# Designing a minibinder for diphthine synthase

A tyrosine sits on a loop of diphthine synthase from Methanonatronarchaeia, next to a lysine and a few residues from a basic stretch of helix. This patch is the site for an 89-residue helical minibinder. Every structure here is a computer model, and every binding outcome is a prediction drawn from those models rather than a measurement.

Target: MSLVFIGLGIFDVKDIPVKGLERARECDRLFAEFYTSRLMGSSVGELEDFLGCEVEVLGRDAVESSDLILDCAEEGDVGFLVVGDSMIATTHNDIRLRALKRDIETEVVHASSIYTAAPGLAGLQNYKFGRSATVAFPYKGNVPRSGYKAVRENRERGLHTLLFLDIKEDGFMSPSLALECLLEVEREVGDGVVGDDLPVVVVGRAGSDDPMVRAGRLGELVEVEWGDPMHVLIVPGDLHFLEEEALEFFGLD

Starting binder: GPGWTQEDIDRATEELFELAERPDASDRELRDLARSIASQFAPGAAMFVHVDVAERASPEAIRRIVRVLKRMPEPTEDYIDLLERFLAR

Structure prediction before any mutation:
């Protein structure tokens, strides 16, 4: 009896590696959660149709506050489907560790991840990225600062920063709002990290048939209408000559 | 949608407030709830929970929450920063 974590990739069911597809079809039961992430290009029904298998979608309590997955994995061959690559999030690492402690056989099937796709699309070298952060929605006059702090810390070391953009019940954070949030933190903190001349790269719909990459200065990009989600931002650090060429191609002067 | 609603946020806020204010609640109970909040919600929605709790909670309850957040594997920098600013006023 086993628990296998199967990565689903970035955008749609066609991102599922053949290994993952074959392994999923061998499982007695398939679970997924979509409260931490989701495939923007495929519904749960489309996923089930593609796999030829039913997928049991779990909420927070079943995943975080119960032994449901582990109990099932002691009795059968269980797959846990994971958007992106299977071991990025704390949620899945925690479940895997709990399974190992119960002597449940575990397996990890990898898939593509935004952590490699967004830098690659932008032409930026993955080894030059520092810690990532999320730009979160402000609330009651409180603008979260961790995205700004990550940019500051990384740029002090010449490193690039990948910034994820927050979501809420009725929408996705636009790149323009994210840039305004960074500017607001700059007004509060005053470290001279974020201003109109800051180079920024916007990557949209990575993994889709119509991805976008646009580089520019923050002051210009903040005014842009960005179109369909999902977007991420990259704030470059020091650029080597190939990275300079890539960003010039995508619009940076 | 994103898998949570405003009602879920309101419920999490009340749960966190009540647990943090309860003298007999363990740090483990509080940690498990804080981790659930960090996993369930997008970062902004989780921050809404912490702002709303901090507006009502005693300084002692806020200190308990901060202590728990500092030990968590999830990214909690924004929540700690916010709560420490509440303690400082």
């Amino acid at each position: 009896m086993s628990l296998v974590f199967i990565g689903l990739g970035i955008f749609d069911v066609k991102d599922i590696p053949v290994k993952g597809l074959e392994r999923a079809r061998e499982c007695d039961r398939l679970f997924a959660e979509f409260y931490t992430s989701r495939l923007m290009g495929s519904s749960v029904g489309e996923l089930e149709d593609f796999l030829g298998c039913e997928v049991e979608v779990l909420g927070r309590d079943a995943v975080e506050s119960s032994d449901l997955i582990l109990d099932c994995a002691e009795e059968g061959d269980v797959g846990f489907l994971v958007v992106g690559d299977s071991m990025i999030a704390t949620t899945h690492n925690d479940i895997r560790l709990r399974a190992l402690k119960r002597d449940i056989e575990t397996e990890v099937v990898h898939a593509s991840s935004i952590y490699t796709a967004a830098p690659g699309l932008a032409g930026l070298q993955n080894y030059k990225f520092g810690r990532s952060a999320t730009v979160a929605f402000p609330y009651k006059g409180n603008v979260p600062r961790s995205g700004y702090k990550a940019v500051r810390e990384n740029r002090e070391r010449g490193l690039h920063t990948l910034l994820f953009l927050d979501i809420k019940e009725d929408g996705f954070m636009s790149p323009s709002l994210a840039l305004e949030c960074l500017l607001e933190v700059e007004r509060e903190v005053g470290d001279g990290v974020v201003g109109d001349d800051l180079p920024v790269v916007v990557v949209g719909r990575a993994g889709s048939d119509d991805p976008m990459v646009r580089a520019g200065r923050l002051g210009e990009l903040v005014e842009v209408e960005w179109g369909d989600p999902m977007h991420v931002l990259i704030v470059p650090g020091d650029l080597h000559f190939l990275e300079e060429e890539a960003l010039e191609f995508f619009g940076l002067d | 949608g994103p898998g949570w609603t405003q009602e879920d946020i309101d419920r999490a806020t009340e749960e966190l407030f009540e647990l943090a204010e309860r003298p007999d609640a363990s740090d483990r109970e509080l940690r498990d709830l804080a981790r659930s909040i960090a996993s369930q919600f997008a970062p902004g929605a989780a921050m809404f929970v912490h702002v709303d709790v901090a507006e009502r909670a005693s300084p002692e309850a806020i200190r308990r929450i901060v202590r728990v957040l500092k030990r968590m594997p999830e990214p909690t920098e924004d929540y700690i920063d916010l709560l420490e600013r509440f303690l400082a006023r």

The binder faces the target mainly with helices 3 and 5, helped by helix 2 and its loops. Each step edits the best design so far, called the reference, and is compared with it.

1. Binder Ala42 goes to Gln, Pro73 to Glu and Glu77 to Lys. Together they are expected to reduce affinity greatly, and the model cannot place the binder confidently. In the reference, loop residues Ala42 and Pro73 rest on target Ile167 and graze Thr90, respectively, while Glu77 on helix 5 forms a salt bridge with target Arg131. Reversing that charge is a plausible cause, though any of the edits could contribute.

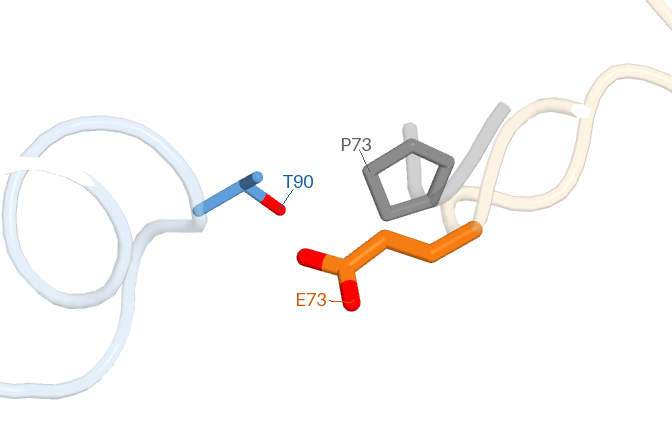
Pro73 to Glu, overlaid on the earlier pose near target Thr90, with the old side chain gray, the new one orange and target residues blue. The close-ups each come from a single predicted structure, whose polar contacts are dashed; the description keeps to bonds found in a majority of the models.

2. Changing Met47 to Tyr on helix 3 is expected to enhance affinity. The methionine packs against target Pro144, whereas the tyrosine reaches both Pro144 and Asn142. Its broad, rigid ring probably covers this loop better than a flexible chain can. This design becomes the reference.

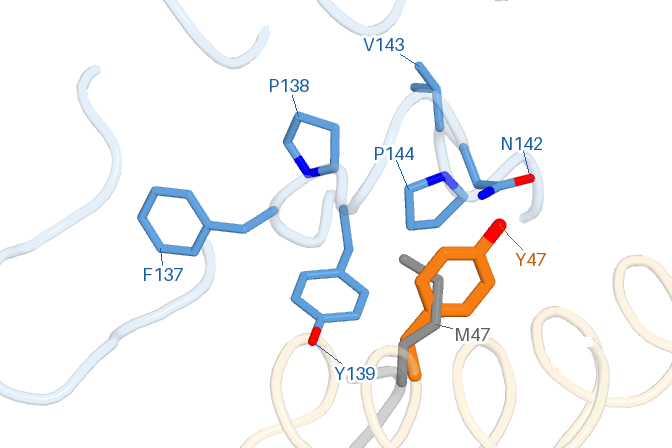
Met47 to Tyr, with target residues including Tyr139, Asn142 and Pro144.

3. With Ala42 changed to Asp, predicted affinity falls. The alanine lies lightly against target Asp166 and Ile167, but the aspartate only brushes Arg60. Binder Pro2 and Trp4 also lose their packing on target Lys168, despite new contacts elsewhere. A negative charge so near Asp166 may unsettle this edge of the interface. Ala42 stays.

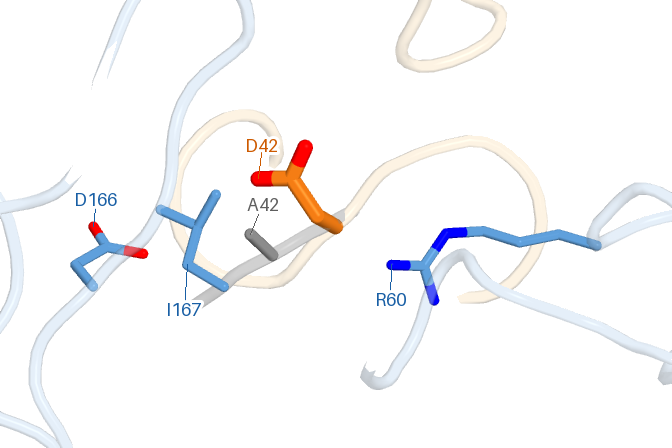
Ala42 to Asp, with target Arg60, Asp166 and Ile167.

4. Asp52 to His, on helix 3, is expected to reduce affinity sharply and leaves no reliable pose. The aspartate packs against target Tyr139, hydrogen-bonds to it and forms a salt bridge with Lys140. Histidine is bulkier and lacks the negative charge, so it probably cannot serve both partners.

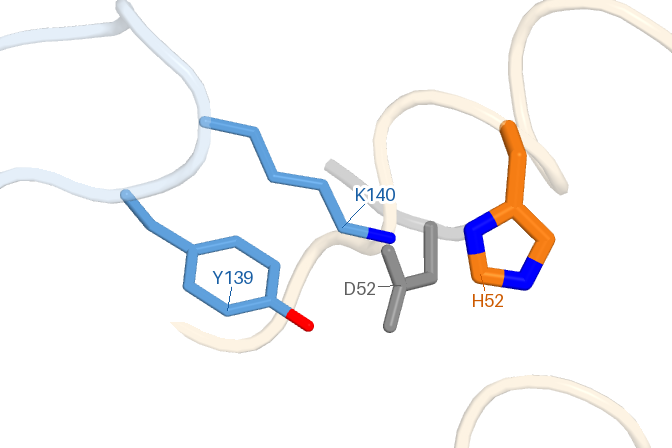
Asp52 to His, overlaid on the earlier pose beside target Tyr139 and Lys140.

5. Gln40 becomes Met, Glu77 becomes Asp and Asp81 becomes Tyr. Predicted affinity drops steeply, and the binder's placement becomes uncertain. In the reference, Gln40 on helix 2 contacts target Arg60, while Glu77 and Asp81 on helix 5 pair with target Arg131 and Lys149. Shortening one acid and removing the other could weaken both salt bridges, but the effects cannot be separated.

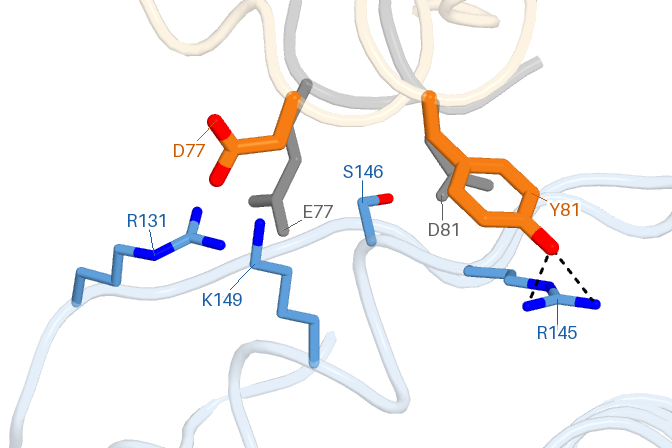
Glu77 to Asp and Asp81 to Tyr, with target Arg131, Arg145, Ser146 and Lys149.

6. Leu82 to Phe, on helix 5, is expected to leave affinity about the same. Either side chain packs on target Asn142, so the ring finds no new partner, and binder Val51 loses its own contact with that asparagine. The reference keeps leucine.

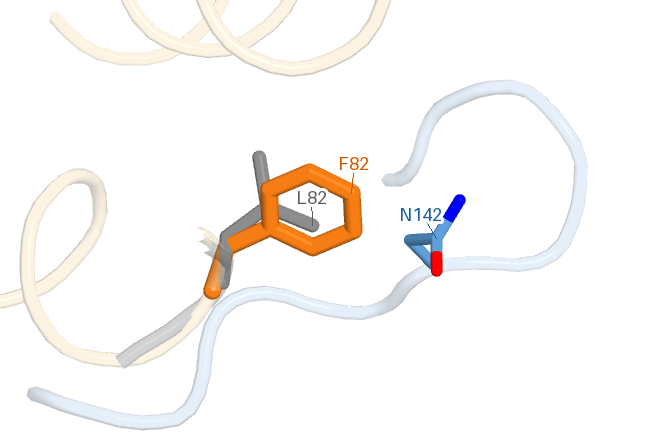
Leu82 to Phe, beside target Asn142.

7. Arg35 changes to Ser, Phe48 to Arg and Val51 to His. The combination is expected to enhance affinity greatly. On helix 3, Arg48 gives up the phenylalanine's contact with target Phe137, but still packs on Tyr139 and adds a salt bridge to Glu169. His51 lies against target Tyr139 and Lys140, where valine touched Tyr139 and Asn142. On helix 2, Ser35 drops a marginal contact with target Asp94.

Elsewhere, binder Tyr47 now reaches target Tyr139, Ser39 hydrogen-bonds to Glu64 and Glu77 gains a salt bridge to Lys149, while a few peripheral contacts disappear. Better charge pairing and fuller coverage of Tyr139 may explain the gain, though no single edit can claim it. All three enter the reference.

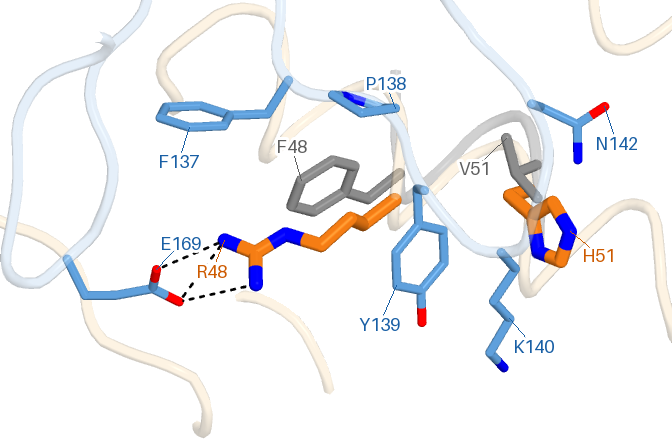
Val51 to His and Phe48 to Arg, with target residues including Tyr139, Lys140 and Glu169.

8. Pro23 to Glu makes no clear difference to predicted affinity. Neither residue at this loop position touches the target consistently, which probably explains the indifference. Pro23 is retained.

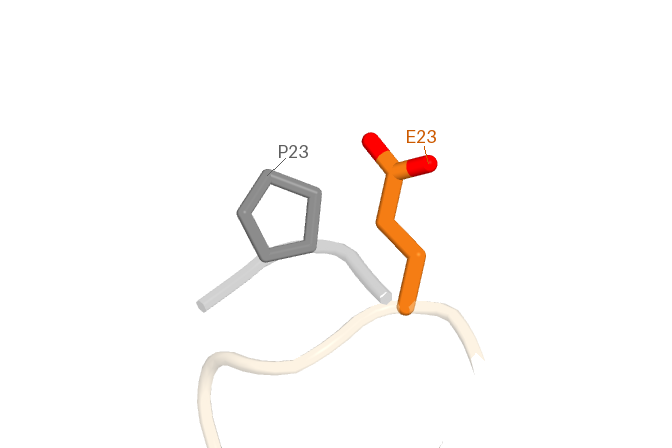
Pro23 to Glu, with no target residue near enough to show.

9. After Gln40 is changed to Arg, affinity is expected to hold steady. The glutamine only grazes target Arg60. The arginine packs against it and makes a backbone hydrogen bond, but also brings two positive charges together. These effects may cancel, and the reference stands.

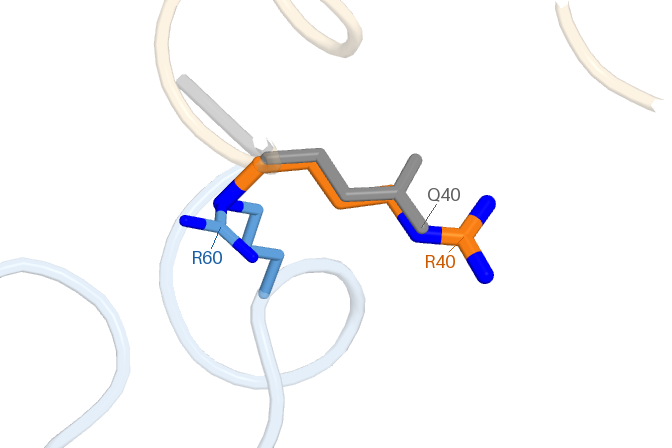
Gln40 to Arg, beside target Arg60.

10. Asp52 to Gly is expected to reduce affinity. With no side chain, the position loses its hold on target Tyr139 and Lys140, and glycine may also loosen helix 3. Since both histidine and glycine do worse here, the likely requirement is the carboxylate itself.

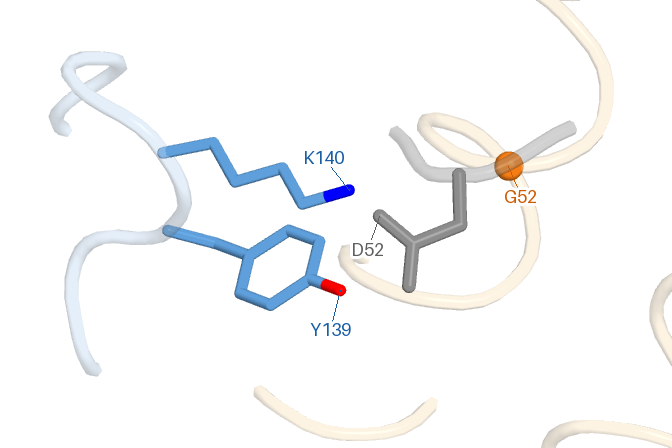
Asp52 to Gly, with target Tyr139 and Lys140.

11. Pro2 goes to Val, Asp52 to Asn and Glu77 to Arg. The predicted result is much weaker binding, in a shifted pose. Near the binder's N terminus, Val2 extends proline's contact with target Glu169 to Ile167 and Lys168. Asn52 keeps a hydrogen bond to target Tyr139 but loses the Lys140 salt bridge, and Arg77 has no lasting contact where glutamate paired with Arg131 and Lys149. The lost salt bridges probably outweigh the extra packing.

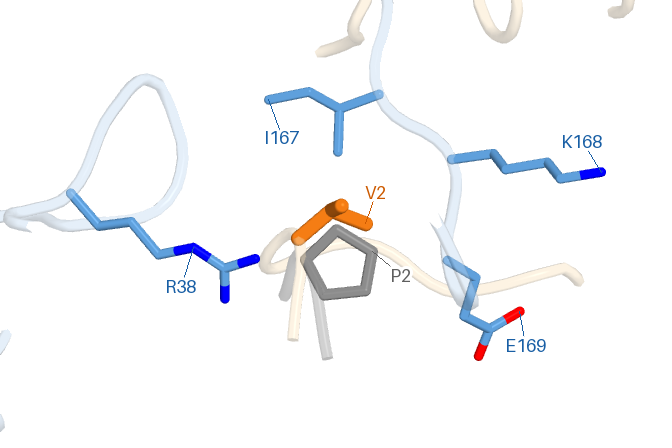
Pro2 to Val, with target Arg38, Ile167, Lys168 and Glu169.

12. Ala38 to Val, Gln40 to Arg and Ile65 to Met together leave predicted affinity essentially unchanged. Position 38 on helix 2 and position 65 on helix 4 make no regular target contact before or after. This time Arg40 merely skims target Arg60, as glutamine does. None of these edits is kept.

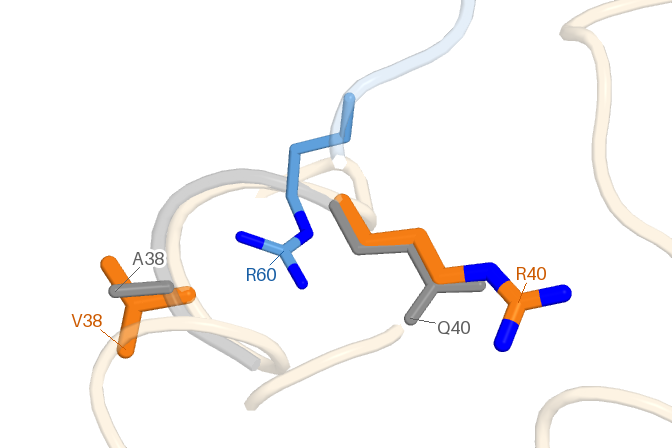
Gln40 to Arg and Ala38 to Val, with target Arg60.

13. Ala42 becomes Gly, Arg48 returns to Phe and Asp52 becomes Ala. A large reduction in affinity is expected, and no dependable pose emerges. The edits remove the methyl group that rests on target Ile167 and the charges that pair with Glu169 and Lys140. Earlier steps make the loss of Asp52 a suspect, so this result cannot establish what Arg48 is worth alone.

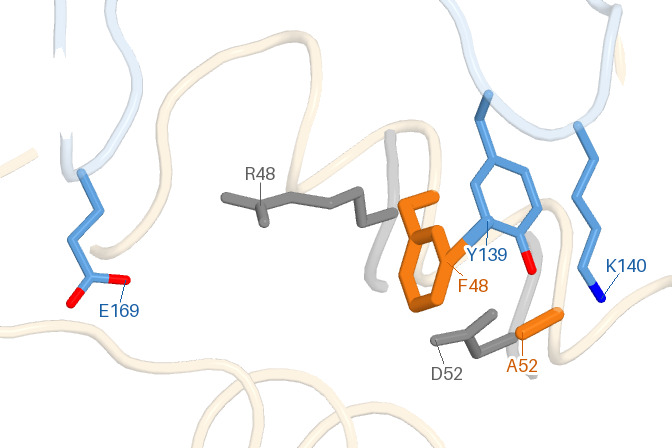
Arg48 to Phe and Asp52 to Ala, with target Tyr139, Lys140 and Glu169.

14. Ser39 changes to Pro, Asp52 to Gly and Asp78 to Lys. Affinity is expected to fall heavily, with the binder's position unresolved. In the reference, Ser39 hydrogen-bonds to target Glu64, and Asp78 on helix 5 hydrogen-bonds to the Ser146 side chain and the backbone of Arg145 and Ser146. Lysine cannot accept hydrogen bonds as aspartate does, and proline may distort helix 2. Either could add to the cost already predicted for Gly52.

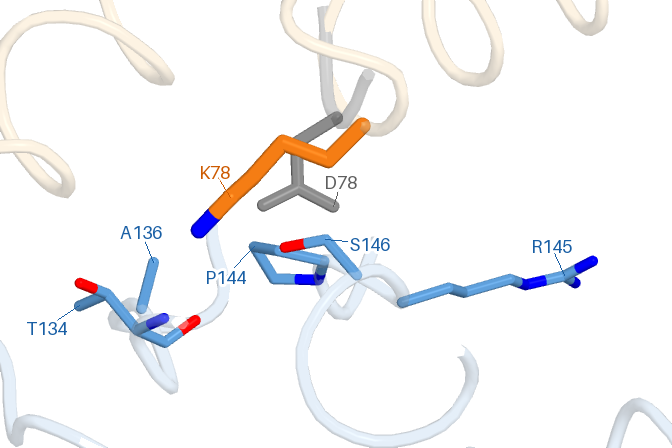
Asp78 to Lys, overlaid on the earlier pose near target Pro144, Arg145 and Ser146.

15. Trp4 goes to Asn, Gly44 to Phe and Glu77 to Ser. This set is expected to reduce affinity substantially. Phe44 on helix 3 keeps glycine's backbone hydrogen bond to target Asp166 and adds packing on Phe137, Ile167, Lys168 and Glu169. However, binder Arg48 loses its bridge to Glu169, perhaps crowded out by the ring. Asn4 retains little of tryptophan's contact with Lys168 and Glu169, and Ser77 gives up both salt bridges. More contacts at one position need not mean a better interface.

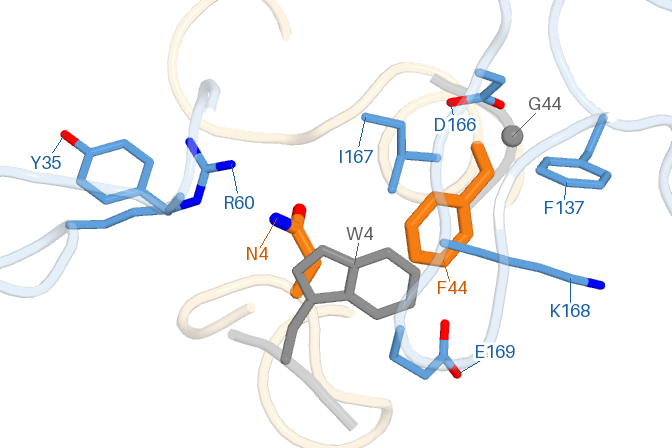
Gly44 to Phe and Trp4 to Asn, with target residues including Phe137, Asp166, Lys168 and Glu169.

The best design overall comes from step 7 and carries Arg35 to Ser, Met47 to Tyr, Phe48 to Arg and Val51 to His. Its interface is modeled with confidence, and its predicted affinity is far above that of the starting binder.

Final binder: GPGWTQEDIDRATEELFELAERPDASDRELRDLASSIASQFAPGAAYRVHHDVAERASPEAIRRIVRVLKRMPEPTEDYIDLLERFLAR

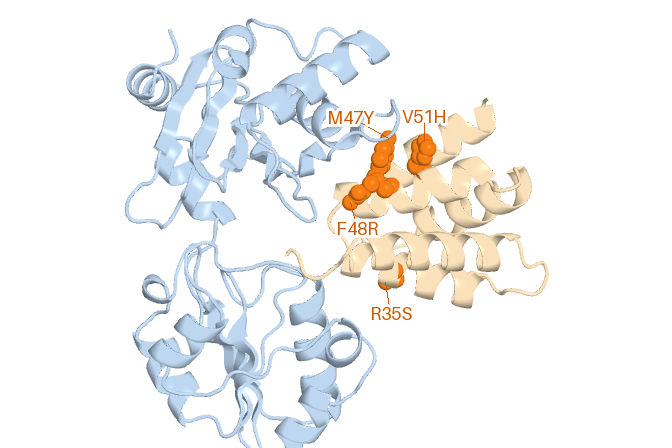
The final complex, with the target pale blue, the binder pale orange and the side chains that differ from the start shown as orange spheres.

The predictions favor a binder whose helix 3 surrounds target Tyr139 and pairs with the charges nearby. The best-supported choices, each tested alone, are an aspartate at binder position 52 for target Tyr139 and Lys140, a tyrosine at 47 over Asn142 and Pro144, and alanine rather than aspartate at 42. Arg48, facing target Glu169, and His51 are favored as part of a set with Ser35.

On helix 5, the models favor keeping Glu77, Asp78 and Asp81 against target Arg131, Ser146 and Lys149, although these acids were only changed alongside other edits. The same caution applies to keeping Gly44 small and Trp4 large. The edits tried at binder positions 23, 38, 40, 65 and 82 offer no clear gain. Above all, the predictions argue against removing or reversing the negative charges that meet this target's basic face.